# Shaping a Minibinder Against an Rrf2 Family Regulator

An arginine projects from a helix of the Rrf2 family transcriptional regulator of *Christensenella hongkongensis*, flanked by lysines and lying near an exposed methionine and isoleucine. This helix, with the neighboring strands and loops, formed the site for a 91-residue helical minibinder.

Target sequence: MRFQLKTDYALRILIYMSEKKNGQIREGNHLKITTSELADNLKISQIYMMKILRDLKDAKIVYSIQGSLGGYSLYKDAEDITVYDVVESVEGKIEIFTCRYGERAQRTQLECPYTCAENCRIYTALEKMEQNVINDLKKLTVADLCGANTGRKQELQVR

Starting binder: GLAALLARLSPEDREAFEDRFFEFLDNVDDGEPPEALAAAFEDVVELLEENGIDPDNDEDFQEFYEEVREELLQDPAFEQAFLEIRRARRQ

Co-folded model of the target and the binder:
């Protein structure tokens, strides 16, 4: 399994939105960030930005705001957005392996040389590894990724 | 480009643009045929025209259209289908 480039940019979009000092959805005041600002800061095309924002909006990670120059804001605090949520929104369901039989495939008329998922050591091992990857992604939040700055102390930033 | 076009739309039409453009992107991702892609894109263009943007002569639109072709579609069939829709509309 390999994450697409859009996963990297989706995380960067959300980090950028989270690090803007006015962006707290649950606190009432919502930061509006335009596609132009995002594209300029991330140095990607507006078209590519719109593709990612569509996926994030469909997953209810961001929402669009009417009444200004058109912008987006976070649905949730960065602490409540897991990396798993972001990956799933832009990549779809995480599957690191496939199987022609059982849960991960349409039923077929072909006999499996192994009996079933419960008795297949290959399936069981790969499913466990897949679940470990999923669990690790669920333990990381967008907030955990914020603060990857120059290492300067933020002592003078009141708020 | 896209940012310049959006700035020229009313707030209500920015929302309509997003809806129509996201539907076009869904069709691209679903692998819809060129005629369907051209029709979905024409819905976007009609909205821009309602806001005074002339797709034949507007530099911001031409940049946007070129980005759509280069980044989303590299299929002459889309361009031909879109031009046919535009030609039929202008007659």
């Amino acid at each position: 399994m390999r994450f697409q480039l859009k996963t990297d940019y989706a995380l960067r979009i959300l980090i950028y939105m989270s690090e803007k000092k006015n962006g707290q959805i649950r606190e009432g005041n919502h930061l509006k960030i335009t596609t132009s600002e995002l594209a300029d800061n991330l140095k990607i095309s507006q078209i590519y930005m719109m593709k990612i924002l569509r996926d994030l909006k469909d997953a209810k990670i961001v929402y669009s705001i009417q009444g200004s120059l058109g912008g987006y804001s976070l649905y949730k605090d960065a602490e409540d957005i897991t990396v798993y949520d972001v990956v799933e929104s832009v990549e779809g369901k995480i599957e690191i392996f496939t199987c022609r039989y059982g849960e991960r495939a349409q039923r077929t008329q072909l006999e499996c040389p192994y009996t079933c998922a419960e008795n297949c050591r290959i399936y069981t091992a790969l499913e466990k590894m897949e679940q470990n990857v999923i669990n690790d992604l669920k333990k990381l939040t967008v907030a955990d990724l914020c603060g990857a700055n120059t290492g300067r102390k933020q002592e003078l930033q009141v708020r | 480009g896209l940012a310049a076009l959006l700035a020229r739309l009313s707030p209500e039409d920015r929302e309509a643009f997003e809806d129509r453009f996201f539907e076009f992107l869904d069709n691209v991702d679903d692998g819809e045929p060129p005629e369907a892609l051209a029709a979905a894109f024409e819905d976007v263009v009609e909205l821009l025209e309602e806001n005074g943007i002339d797709p034949d002569n507007d530099e911001d639109f031409q940049e946007f259209y070129e980005e759509v072709r280069e980044e989303l579609l590299q299929d002459p069939a889309f361009e031909q289908a879109f031009l046919e829709i535009r030609r039929a509309r202008r007659q």

All structures and binding effects described here were computed rather than measured. Each design made one replacement in the parent, the best binder up to that point.

## Helix 2 and the center of the site

The first design, E18P, replaced a binder glutamate that formed a salt bridge with target Lys57 and hydrogen bonds with Ser64 and Tyr72. With proline in place, predicted binding was far weaker than for the parent. No reliable binding arrangement emerged. Proline could not supply those bonds and probably also distorted the helix.

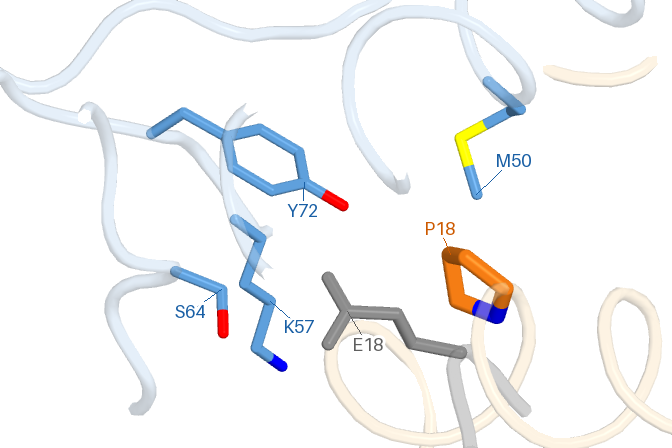
E18P laid onto the parent's pose, with the old side chain gray, the new one orange, and target Met50, Lys57, Ser64 and Tyr72 blue. Only one of the repeated predictions is pictured each time, with dashes for its possible hydrogen bonds; the text goes by what most predictions agree on, which may be fewer bonds.

E15Q neutralized a binder glutamate that lay against target Gln66 and hydrogen-bonded to it. The prediction placed it about level with the parent, which was retained. Gln15 only grazed target Lys57 and Ser64, suggesting that the original charge and hydrogen bond contributed little.

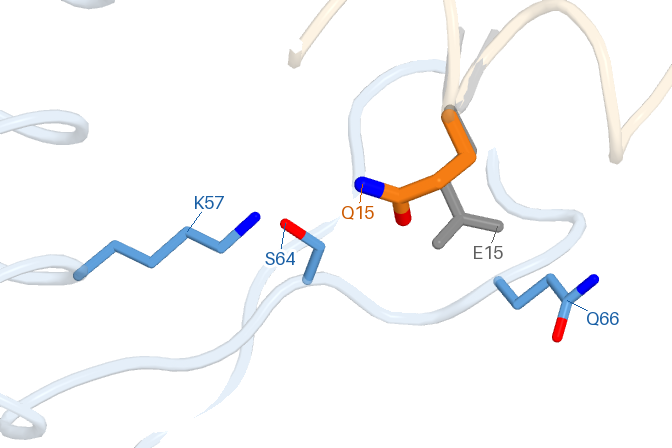
E15Q with target Lys57, Ser64 and Gln66.

L25W enlarged a binder leucine nestled among target Met50, Lys51 and Arg54. The variant was predicted to lose much of its affinity. Tryptophan met target Ile47 and Lys51, but the binder shifted and its Glu18 lost the salt bridge. The indole was probably too bulky for the original fit.

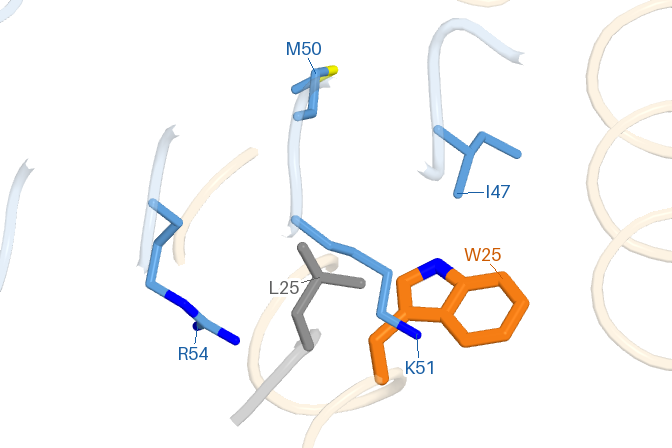
L25W with target Ile47, Met50, Lys51 and Arg54.

F22E put an acid in place of the binder ring resting on target Met50 and Arg54. Computed affinity fell sharply, and the complex could not be modeled with confidence. Any attraction to the arginine apparently failed to make up for lost nonpolar packing.

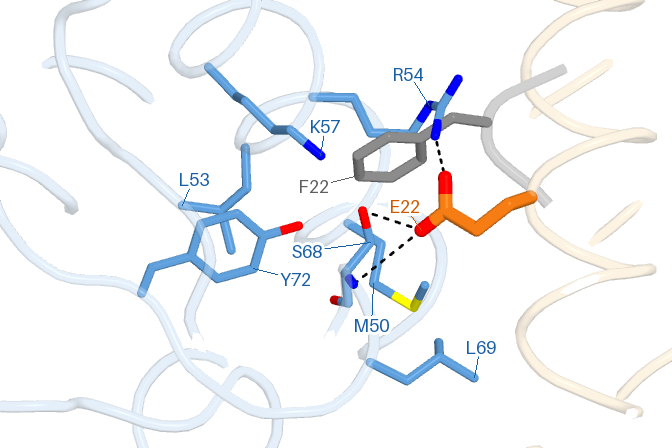
F22E with target Met50, Leu53, Arg54 and Lys57.

F22A cut the same side chain back to a methyl group. Predicted binding was again far weaker than for the parent, with no dependable pose. Because alanine added no charge, loss of the ring was the simplest explanation for both results.

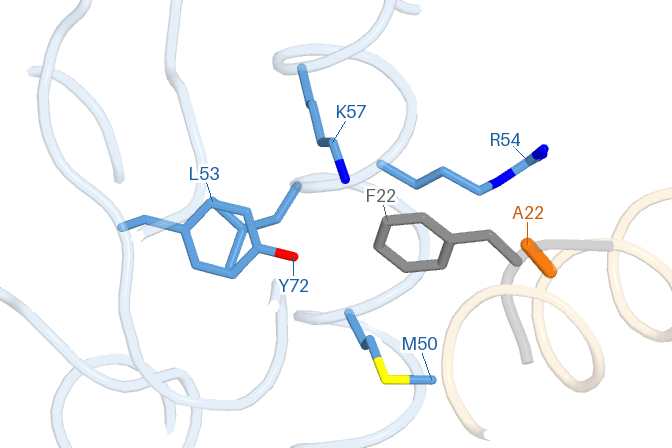
F22A with target Met50, Leu53, Arg54 and Tyr72.

## Helix 4 and the charged contacts

E67I made a helix 4 glutamate, which only brushed target Ile47, hydrophobic. The calculation placed it far below the parent. Ile67 packed against that isoleucine, but binder Glu18 lost its hydrogen bonds and Glu15 its packing on target Gln66. The new contact may have pulled helix 2 out of position.

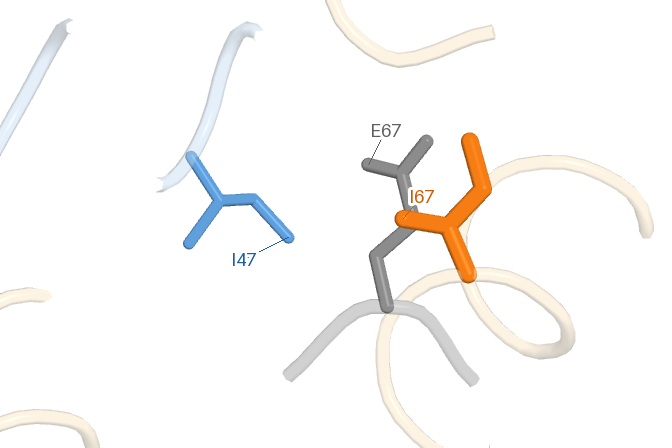
E67I beside target Ile47.

E18R reversed the binder charge facing target Lys57, Ser64 and Tyr72. This variant was expected to lose affinity. Arginine reached target Met50 and Tyr72 and bonded to the Gly70 backbone, but these contacts apparently did not repay the loss of glutamate's polar network.

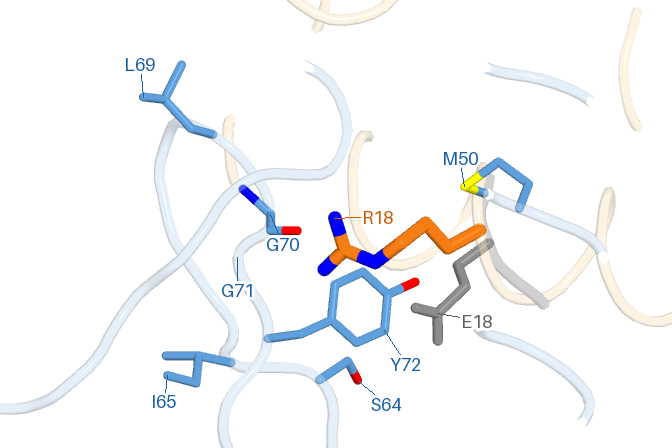
E18R with target Met50, Ser64, Gly70 and Tyr72.

E67F put an aromatic ring at the binder position skirting target Ile47. Modeled affinity dropped steeply, and no trustworthy pose remained to explain why. Both hydrophobic replacements suggested that this edge position preferred a polar residue.

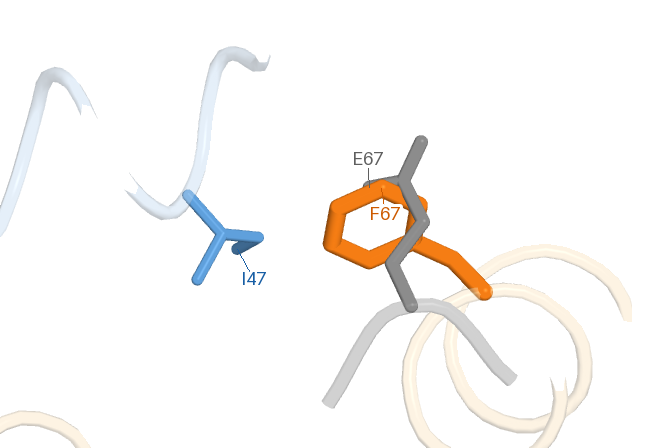
E67F beside target Ile47.

D29E lengthened the binder aspartate that paired with target Lys51 and Arg54. With glutamate in place, predicted binding was weaker than for the parent. Only the bridge to Arg54 survived, so the shorter side chain probably held its charge better between the two partners.

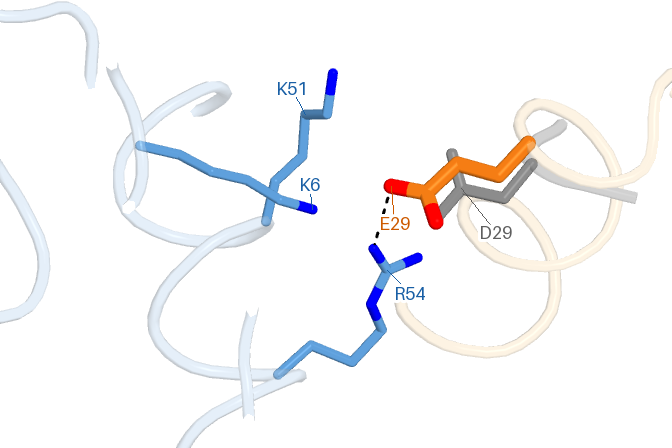
D29E with target Lys6, Lys51 and Arg54.

## The two ends of helix 2

R14F replaced a binder arginine that bonded to the backbone of target Ser68 and leaned on Leu69. The prediction placed it above the parent, and it became the new parent. Phe14 packed against target Gly70 and Tyr72. The binder backbone also gained hydrogen bonds, from Pro11 to target Gly67 and from Glu12 and Phe14 to target Gln66, although binder Phe21 left target Ile47. The flat ring probably fitted over the glycine and let the target loop draw close.

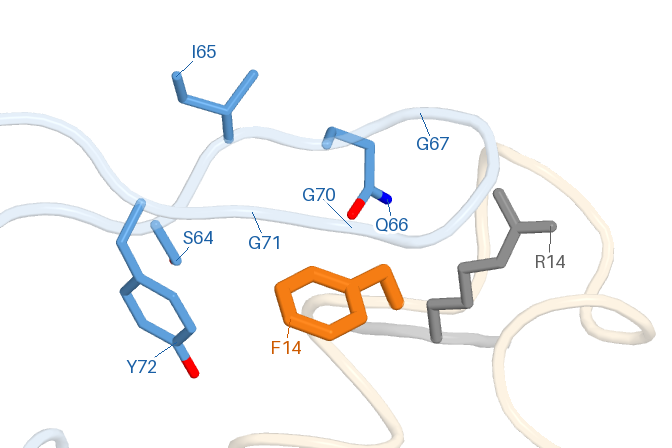
R14F with target Gln66, Gly67, Gly70 and Tyr72.

In this background, D29N removed the binder charge shared by target Lys51 and Arg54. The variant was predicted to suffer a large loss of affinity. Asparagine, though similar in size, scarcely reached Arg54, implying that the charge itself mattered.

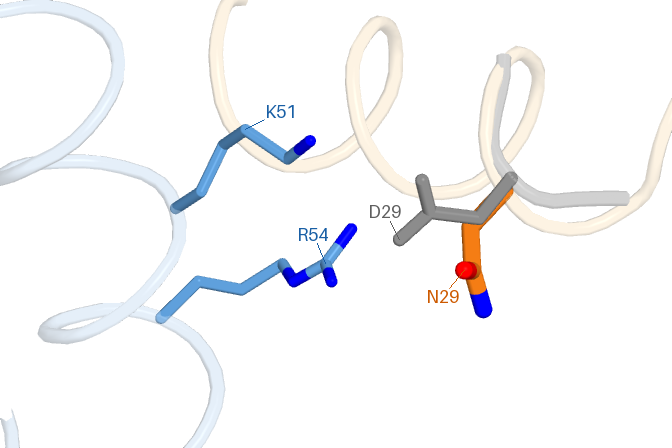
D29N with target Lys51 and Arg54.

F14S exchanged the binder ring on target Gly70 and Tyr72 for a small polar group. Computed affinity moved downward. Serine only skimmed target Gly67 and Ser68, and the backbone bonds to the loop disappeared, supporting the idea that the ring had held them in register.

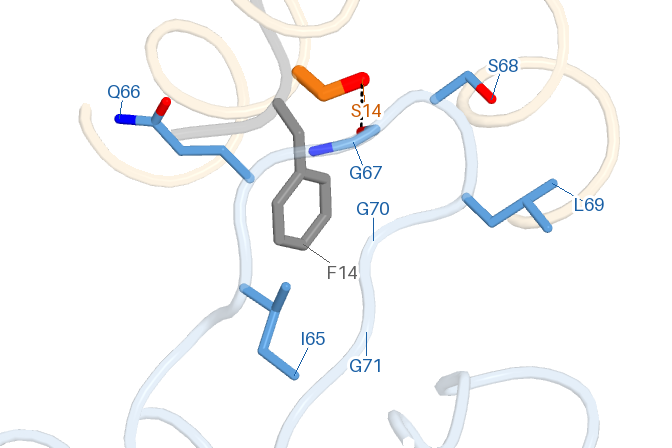
F14S with the target loop from Gln66 to Gly70.

## The hydrophobic center

L25I moved the branch point of the binder side chain lying on target Met50, Lys51 and Arg54. With isoleucine in place, modeled binding was weaker than for the parent. The residue lost its contact with Met50 and its backbone bond to Arg54, suggesting that shape mattered as well as hydrophobicity.

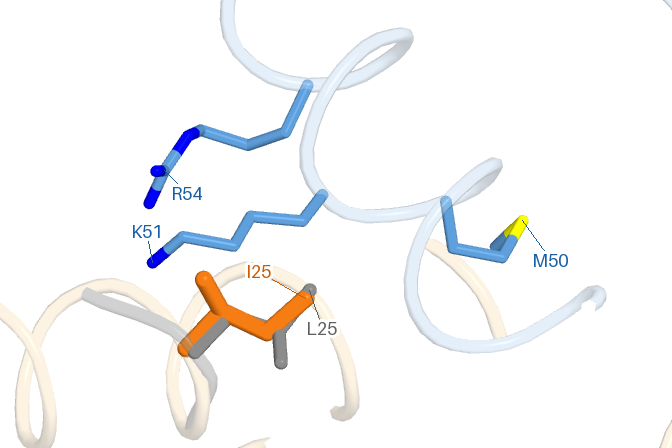
L25I with target Met50, Lys51 and Arg54.

F22W widened the binder ring covering target Met50 and Arg54. The calculation put it far below the parent. Tryptophan kept both partners, bonded to the Met50 backbone and reached target Lys57, yet binder residues 11, 12 and 14 lost their backbone bonds to the loop. Accommodating the larger ring probably displaced that end of the helix.

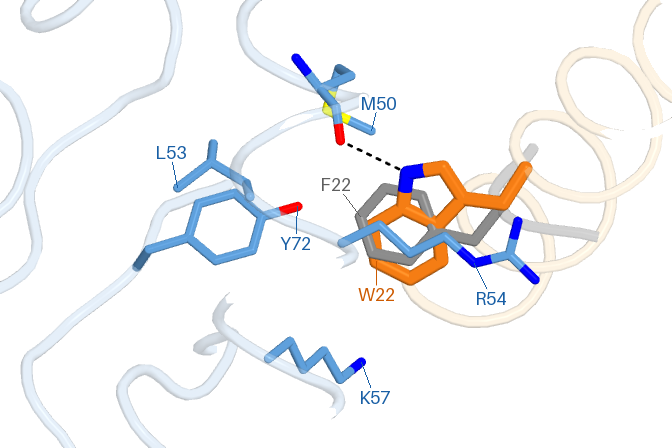
F22W with target Met50, Arg54 and Lys57.

## The flanking helices

L6S shortened a helix 1 leucine in only glancing contact with target Thr35 and Leu69. The variant was predicted to bind far more weakly. Serine made no lasting target contact, and the same backbone bonds to the loop vanished. Leucine may have braced the binder's own fold, since its direct contacts hardly explained the loss.

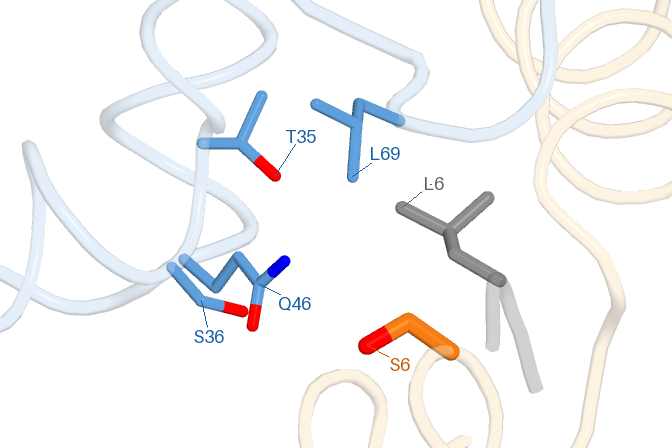
L6S with target Thr35, Ser36, Gln46 and Leu69.

E71R reversed the charge of a helix 4 glutamate hydrogen-bonded to target Ser45. Predicted affinity fell a long way. Arginine gave up that bond and lay against target Ile47 and Lys51, while backbone bonds to the loop were again lost. Repulsion from the lysine plausibly contributed.

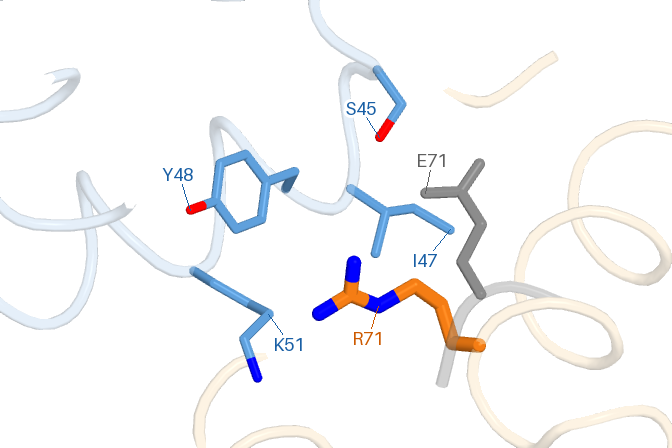
E71R with target Ser45, Ile47, Tyr48 and Lys51.

## Packing along helix 2

L25F introduced a ring where the binder leucine met target Met50, Lys51 and Arg54. With it in place, computed binding was weaker than for the parent. Phenylalanine kept those partners and added target Ile47, but lacked the backbone bond to Arg54. Every replacement here had lost that bond, suggesting that leucine best allowed a close approach.

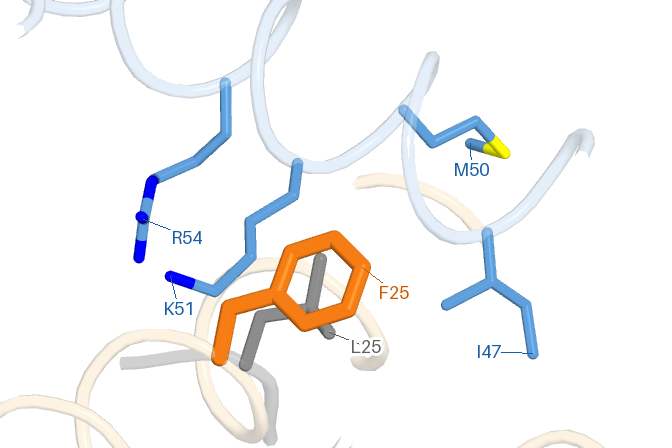
L25F with target Ile47, Met50, Lys51 and Arg54.

E15L replaced the binder glutamate that rested on target Gln66 and bonded to it through the binder backbone. The prediction placed it above the parent, and it was kept. Leu15 preserved both contacts and added packing against target Ser64. As glutamine had changed little in the earlier parent, nonpolar packing was a likelier cause than charge removal alone.

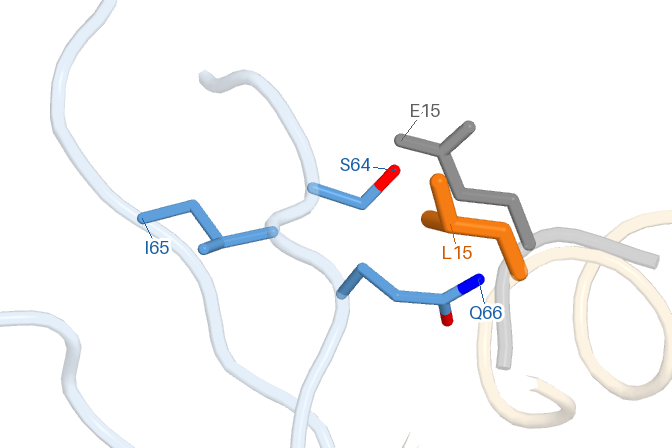
E15L with target Ser64, Ile65 and Gln66.

## The whole interface

The best design was R14F/E15L, predicted to bind far better than the starting binder.

Final sequence: GLAALLARLSPEDFLAFEDRFFEFLDNVDDGEPPEALAAAFEDVVELLEENGIDPDNDEDFQEFYEEVREELLQDPAFEQAFLEIRRARRQ

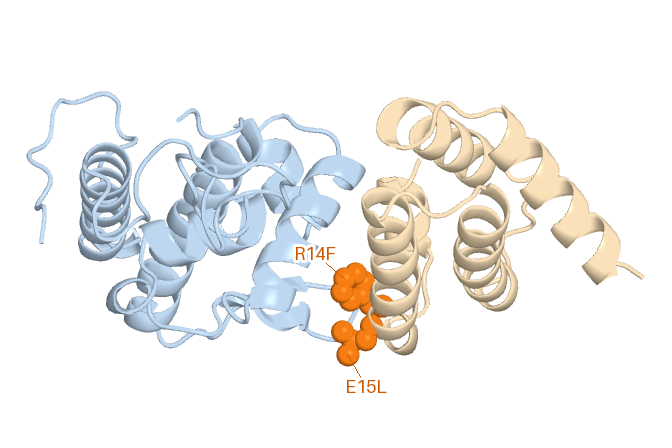
The final complex, with the target pale blue, the binder pale orange and the R14F/E15L side chains as orange spheres.

The predictions favored a binder whose second helix carried most of the interface. At one end, they preferred Phe14 over target Gly70 and Tyr72 and Leu15 against target Ser64 and Gln66, with backbone hydrogen bonds to the adjoining loop. In the center, they called for closely fitted hydrophobic side chains, binder Phe22 and Leu25, on the surface formed by target Met50, Lys51 and Arg54. Acids completed the arrangement: binder Glu18 for target Lys57, Ser64 and Tyr72, the short binder Asp29 for target Arg54, and binder Glu71 for target Ser45.

The predictions disfavored proline at binder position 18, changes of size or shape at 22 and 25, a longer or neutral residue at 29, and positive charge at 18 or 71. At the margins, they disfavored serine in place of binder Leu6 and hydrophobic residues in place of Glu67. Extra local contacts were generally a poor trade when they cost the hydrogen bonds and salt bridges along helix 2.